Student: The target is a DUF7344 domain-containing protein from Haladaptatus, or possibly one domain of it: MSDDVLLGSGFGIKGEKYDDEAVENRLDTVFEMLADHQRRYVLRYLRETDDGIGSFDDLVKYIVAHDPESGNTERVVIRLYHTTLPKLEAAQFLTYDSGSGTVRYRSNPVVEELLDCVAYVE

The starting design is a 63-residue minibinder: SARRERKRRFFATLARANRRVYRKRRRAAGLDPDGPEVADDPDDREFNEFSRRLLAVLARRIA

The two are predicted to dock like this:
């Protein structure tokens, strides 16, 4: 992780020095999104794919296998489809095509750094 | 170096945001933002513990 990437990219706004208030608002959104257990698992999985692309079915399998609090597959499917993916998409962390079942991660240097920090504290 | 200083300022910004969100979540749960951690929703408890540990990691990086 490069120091320049963390400071220079600023939540994906191109080429200009960023407004401090806008940066703080986006950062607060990132922390709020990380508050949910299942959202953290989804983001971890997608970071590990080669191109940031995963399938809904693979996400379900990953969560069932790694999250001891997930419950059964049906519970994971319902929460993922109706709550988790819509919230992450609305916050622009990913896009989800329900027709194909394809999930595409929208990487962000700040999110990447925070997820790395999460790995150290878990 | 200039690179090291930028990284330190970035981590300080992260630490402030983490604490702001942590305090906000405690208020929303009806808790004293600075009070002792109490058992509540397991997901919120896990994140609250994570937030405190993360702040400790960031504080070491800032120092």
């Amino acid at each position: 992780m490069s120091d320049d990437v963390l400071l220079g990219s600023g939540f994906g706004i191109k080429g200009e020095k960023y407004d401090d208030e806008a940066v703080e608002n986006r950062l607060d959104t990132v922390f709020e999104m990380l508050a949910d257990h299942q959202r953290r698992y989804v983001l971890r999985y997608l970071r590990e794919t080669d191109d940031g692309i995963g399938s809904f079915d693979d996400l379900v399998k990953y969560i069932v296998a790694h999250d001891p609090e997930s419950g059964n597959t049906e519970r994971v499917v319902i929460r993922l489809y109706h709550t988790t993916l819509p919230k992450l998409e609305a916050a622009q962390f990913l896009t989800y095509d329900s027709g194909s079942g394809t999930v595409r991660y929208r990487s962000n240097p700040v999110v990447e750094e925070l997820l790395d920090c999460v790995a150290y504290v878990e | 170096s200039a690179r090291r200083e930028r990284k330190r300022r970035f981590f300080a910004t992260l630490a402030r945001a983490n604490r702001r969100v942590y305090r906000k979540r405690r208020r929303a749960a009806g808790l004293d933002p600075d009070g002792p951690e109490v058992a509540d929703d397991p997901d919120d408890r896990e994140f609250n513990e994570f937030s405190r540990r993360l702040l400790a990691v960031l504080a070491r990086r800032i120092a």

How does it sit?

Tutor: It lays two helices against a mostly helical site. On the first, binder F10, L14 and V21 cover a greasy stretch including target L6, L27 and F31, flanked by salt bridges to acidic residues. On the second, binder F47, F50 and L54 meet target A35, V118 and C117. Structures and changes in binding are all computed here, never measured.

Student: Take T13V+L14F+R25S, on the binder's first helix. T13 grazes target L27, L14 packs against L27 and L114, and R25 against A35.

Tutor: This candidate is predicted to diminish binding, and no reliable pose emerges. Phenylalanine may fit poorly in the leucine's place, but any of these replacements could be responsible.

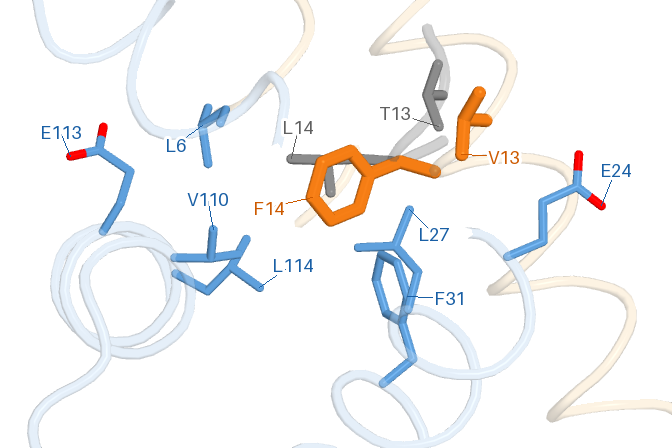
Binder L14F and T13V near target L27, F31 and L114, with old side chains gray, new ones orange and target residues blue. Throughout, dashed lines are the polar contacts of just the one model drawn; only those that persist from model to model count as bonds in the text.

Student: What about R3V+A17D+F50R? Binder R3 touches target D3, A17 meets L27 and F31, and F50 lies against V118 and V121.

Tutor: These are expected to hurt, and the binder's placement becomes uncertain. Charges at 17 and 50 would face greasy surface, where giving up water is costly, though neither is tested alone.

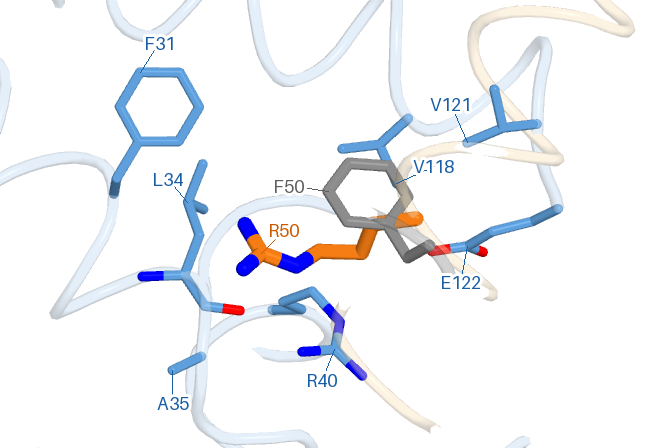
Binder F50R, overlaid on the parent's pose, near target R40, V118 and V121.

Student: And K7F+F50L? Binder K7 forms a salt bridge with target D3, and F50 covers those same valines.

Tutor: Binding is predicted to diminish, with no trustworthy pose. The loss of the bridge, the ring or both could matter.

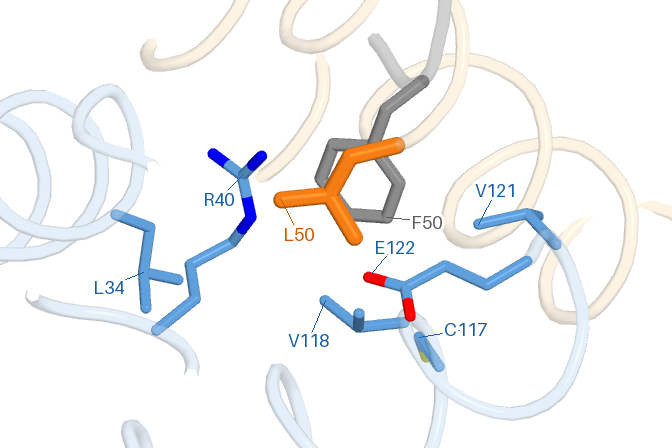
Binder F50L, overlaid on the parent's pose, near target L34, V118 and V121.

Student: Consider K7L+F11Y+R53V. Binder K7 pairs with target D3, F11 rests on E113, and R53 packs against V121 while hydrogen bonding to its backbone.

Tutor: The combination is predicted to boost binding and becomes the parent. Binder V53 still touches target V121, while the new L7 and Y11 have no steady partners. Elsewhere, binder R20 gains packing on target D28 and F47 on F31, while A17 leaves F31. Valine plausibly suits its nonpolar neighbor, but the credit belongs to the set.

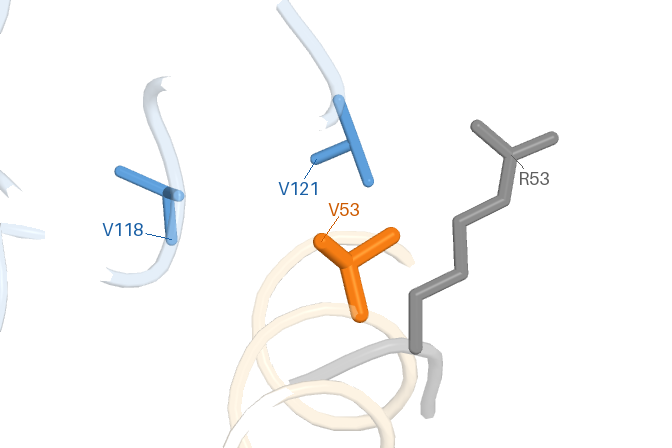
Binder R53V beside target V118 and V121.

Student: How does T13W+S51I fare? In this parent, binder T13 packs against target L27, and S51, on the second helix, just brushes F31.

Tutor: It is expected to hurt badly, leaving no dependable pose. Both replacements add bulk, so crowding is a possible cause.

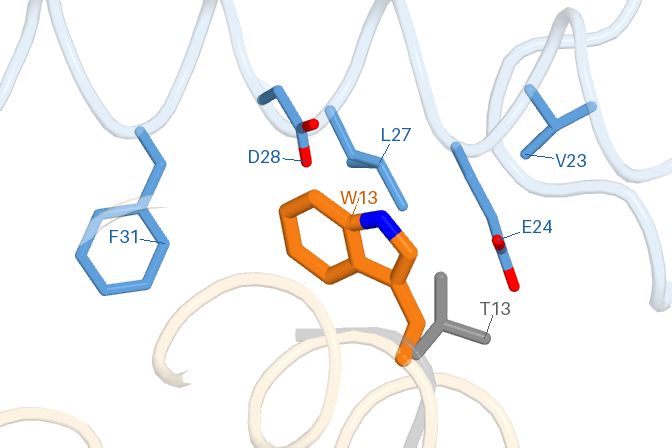
Binder T13W, overlaid on the parent's pose, near target E24, L27 and D28.

Student: What of F50L alone? The binder's ring now sits among target F31, L34, A35, R40 and V118.

Tutor: It is predicted to diminish binding sharply, and the complex cannot be modelled with confidence. Leucine is greasy too, so this hollow probably needs the ring's size or flat shape.

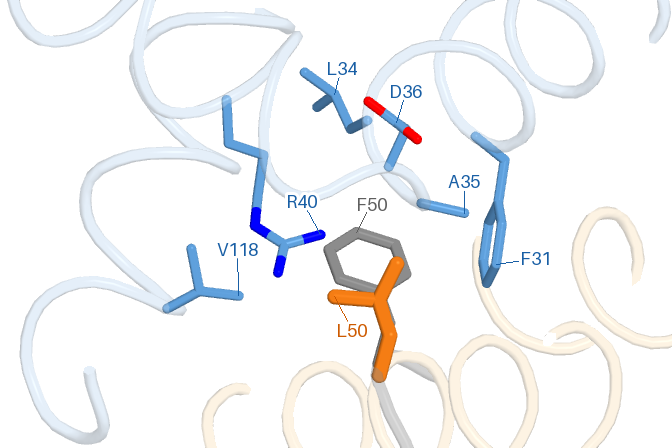
Binder F50L, overlaid on the parent's pose, among target F31, L34, A35, R40 and V118.

Student: And S51V alone, where the binder's serine skims target F31?

Tutor: That is expected to hurt greatly, with no settled pose. Valine, like the earlier isoleucine, branches close to the backbone, and there may be room here only for something small.

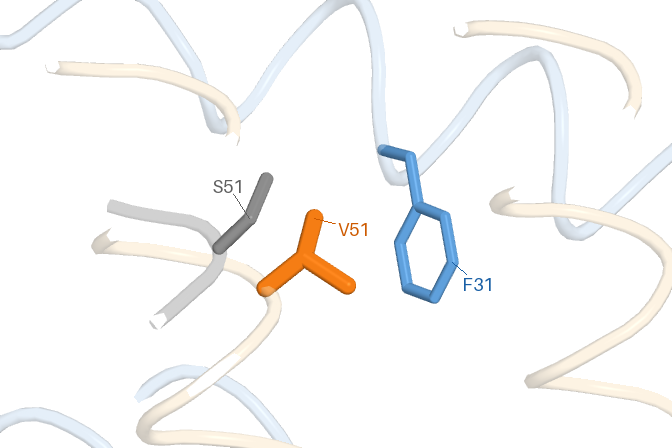
Binder S51V beside target F31.

Student: Suppose the ring by target L34, A35 and V118 gives way to methionine, in binder F50M?

Tutor: Predicted binding diminishes steeply, and the placement is again unreliable. A flexible nonpolar chain seems no better than leucine at standing in for the aromatic ring.

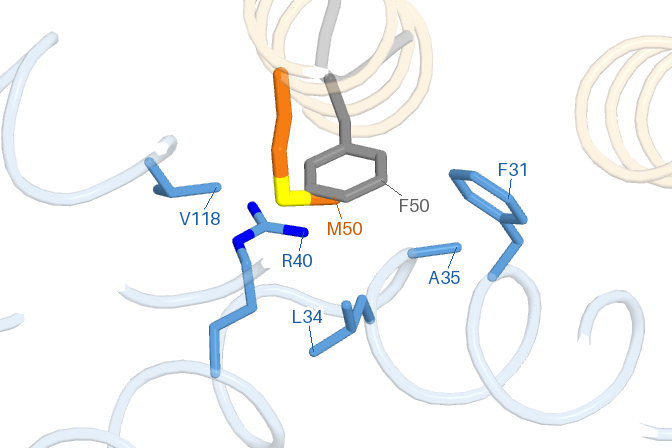
Binder F50M among target F31, L34, A35, R40 and V118.

Student: What about R9Q, on the binder's first helix? The arginine has no lasting contact with the target.

Tutor: Predicted binding is essentially unchanged, and the parent stays. Glutamine finds no partner either, so this charge appears dispensable.

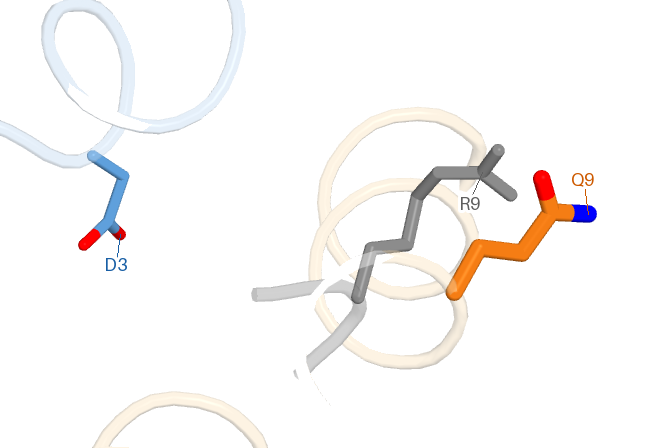
Binder R9Q with target D3.

Student: Take A17G+D43E. Binder A17 lies against target L27 and D28, while D43, on the second helix, holds nothing steadily.

Tutor: The pair is expected to help, and both are carried forward. Binder G17 only grazes target L27, D28 and F31, and E43 remains unengaged. Binder R3 gains a salt bridge to target D4, binder L7 packs on D3, and Y11 hydrogen bonds to E113, while K24 loses its bridge to E32. Removing a methyl group may let the helix settle differently, though the glycine is never tested alone.

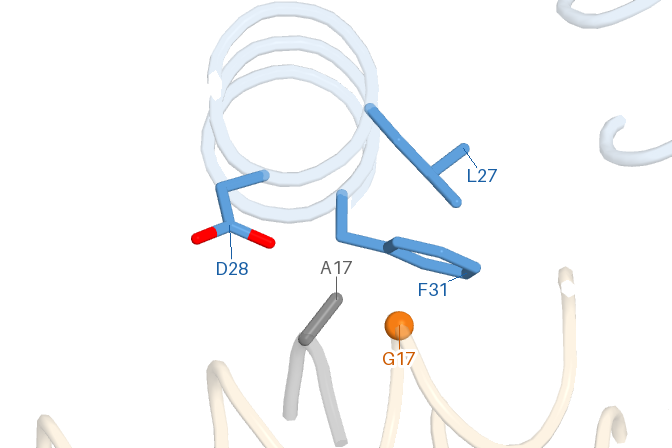
Binder A17G facing target L27, D28 and F31.

Student: How about F10W+L54Y? Binder F10 touches target L6 and V110, and L54 sits against F31, L114 and C117.

Tutor: They are predicted to diminish binding severely, and no convincing pose remains. Both put larger, partly polar side chains into nonpolar sites, so either might be a misfit.

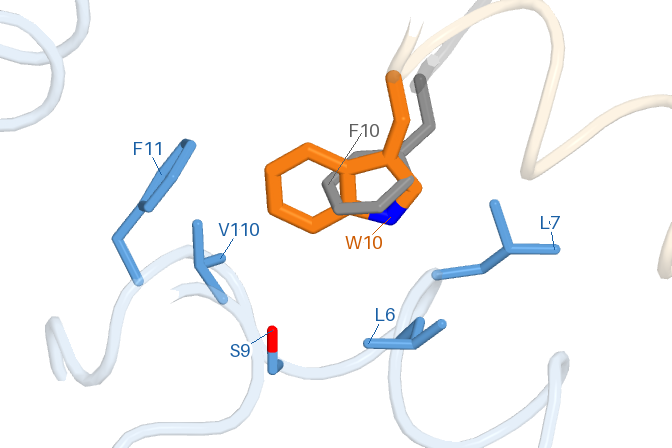
Binder F10W, overlaid on the parent's pose, near target L6, L7 and V110.

Student: And R61K, near the end of the binder's second helix, where arginine forms a salt bridge with target E113?

Tutor: This is predicted to boost binding, making a new parent. Lysine keeps the bridge and also packs against target C117. Its slimmer chain may lie along that surface more easily while delivering the same charge.

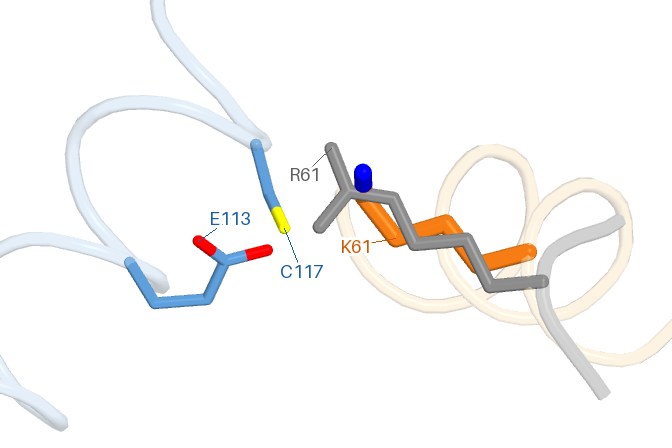
Binder R61K with target E113 and C117.

Student: Consider Y11A+F47Y+F50L. Binder Y11 packs on and hydrogen bonds to target E113, F47 touches A35, and F50 meets L34, A35, R40 and V118.

Tutor: The candidate is expected to hurt a great deal, and its pose is unresolved. F50L was damaging alone in an earlier parent and could be enough here, so we learn little about the other replacements.

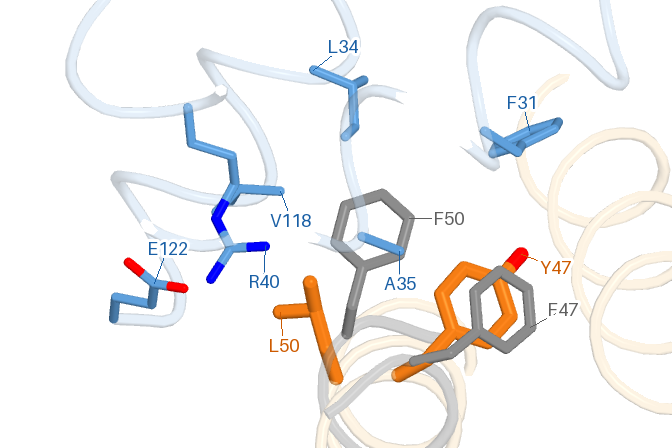
Binder F50L and F47Y near target F31, L34, A35 and V118.

Student: What does L14I do? The binder's leucine rests on target L27.

Tutor: It is predicted to diminish binding markedly. Isoleucine touches target L27 and F31, and binder K24 regains its bridge to E32. However, binder L7 loses target L7, F10 loses V110, and Y11 loses its hydrogen bond to E113. The changed side-chain shape may nudge the helix out of place, and the earlier candidate containing L14F also fared poorly.

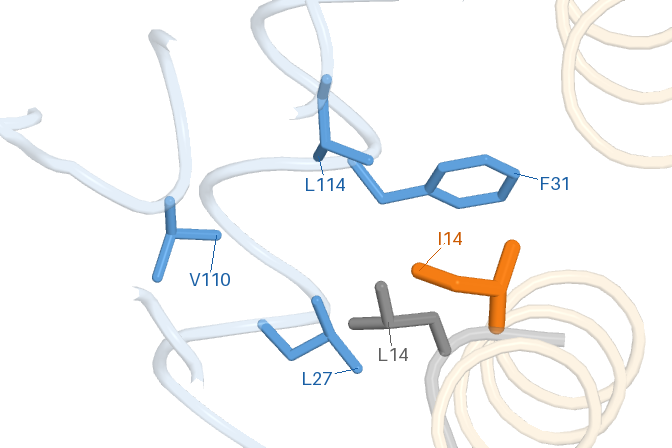
Binder L14I near target L27, F31, V110 and L114.

Student: And V38P, in the loop between the binder's helices? The valine makes no steady contact with the target.

Tutor: It is expected to help, and the parent takes it on. Proline stays clear of the target too, although binder F47 picks up target F31. Local contacts don't explain the gain; proline might stiffen the loop and steady the helices.

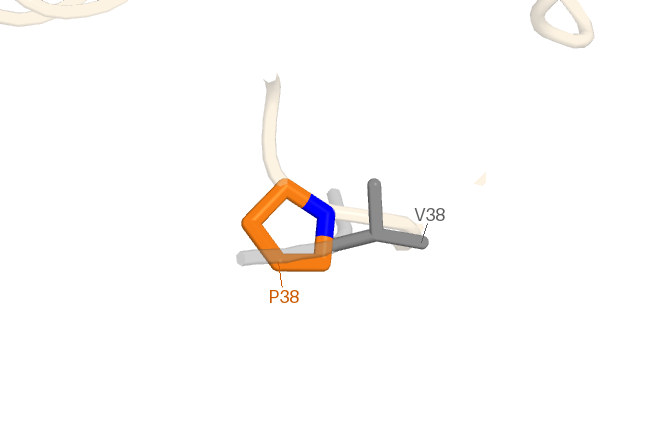
Binder V38P, with no target residue near enough to draw.

Student: What about F10M+L54A? Binder F10 packs against target L6, I13 and V110, and L54 against F31, L114, C117 and V118.

Tutor: These are expected to hurt substantially, and the pose shifts. Binder M10 meets target L6, E113 and L114, while A54 scarcely reaches V118. Binder R3 trades target D4 for E113, binder L7 leaves target D3 and L7 for E113, and T13 gains L27. Losing bulk probably loosens the fit, though the replacements can't be separated. With F10W+L54Y, this suggests the original shapes suit these sites.

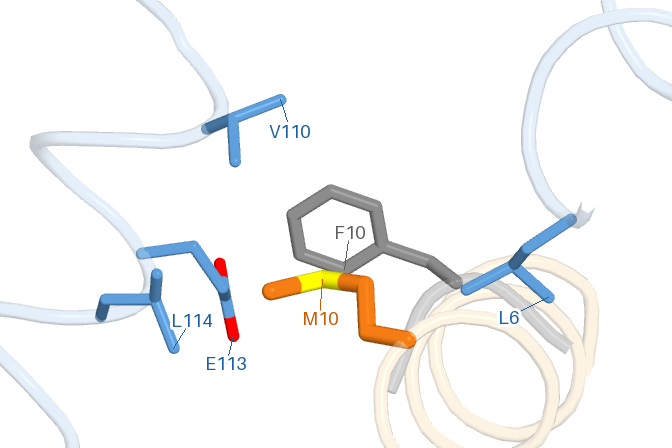
Binder F10M near target L6, V110, E113 and L114, with the parent overlaid on the new pose.

Student: Which design comes out best, and what does this target want?

Tutor: The best carries K7L+F11Y+A17G+V38P+D43E+R53V+R61K: SARRERLRRFYATLARGNRRVYRKRRRAAGLDPDGPEPADDPEDREFNEFSRVLLAVLARKIA

Its interface is confidently modelled, and it is predicted to bind far better than the starting design.

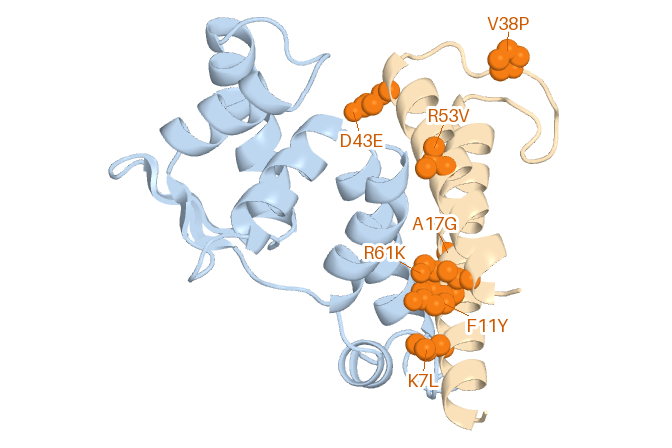
The final complex, with the target pale blue, the binder pale orange and side chains that differ from the start as orange spheres.

The predictions favor a closely fitted nonpolar core. The clearest preferences are for phenylalanine at binder 50, against target L34, A35, R40 and V118, leucine at 14, against L27, and a small residue such as serine at 51. Binder F10 and L54 look worth keeping, though they are only changed together, and N18, V21 and F47 help cover target F31.

Around that core, the predictions favor positive side chains facing the target's acids: binder R3 by D4, R20 by E24 and D28, K24 by D28, and lysine at 61 by E113. Proline in the binder's loop is favored on its own, while L7, Y11, G17, E43 and V53 are supported only in combination. What they disfavor is removing the ring at 50, putting isoleucine at 14 or valine at 51, and, less certainly, adding bulk or charge where the binder presses on greasy surface.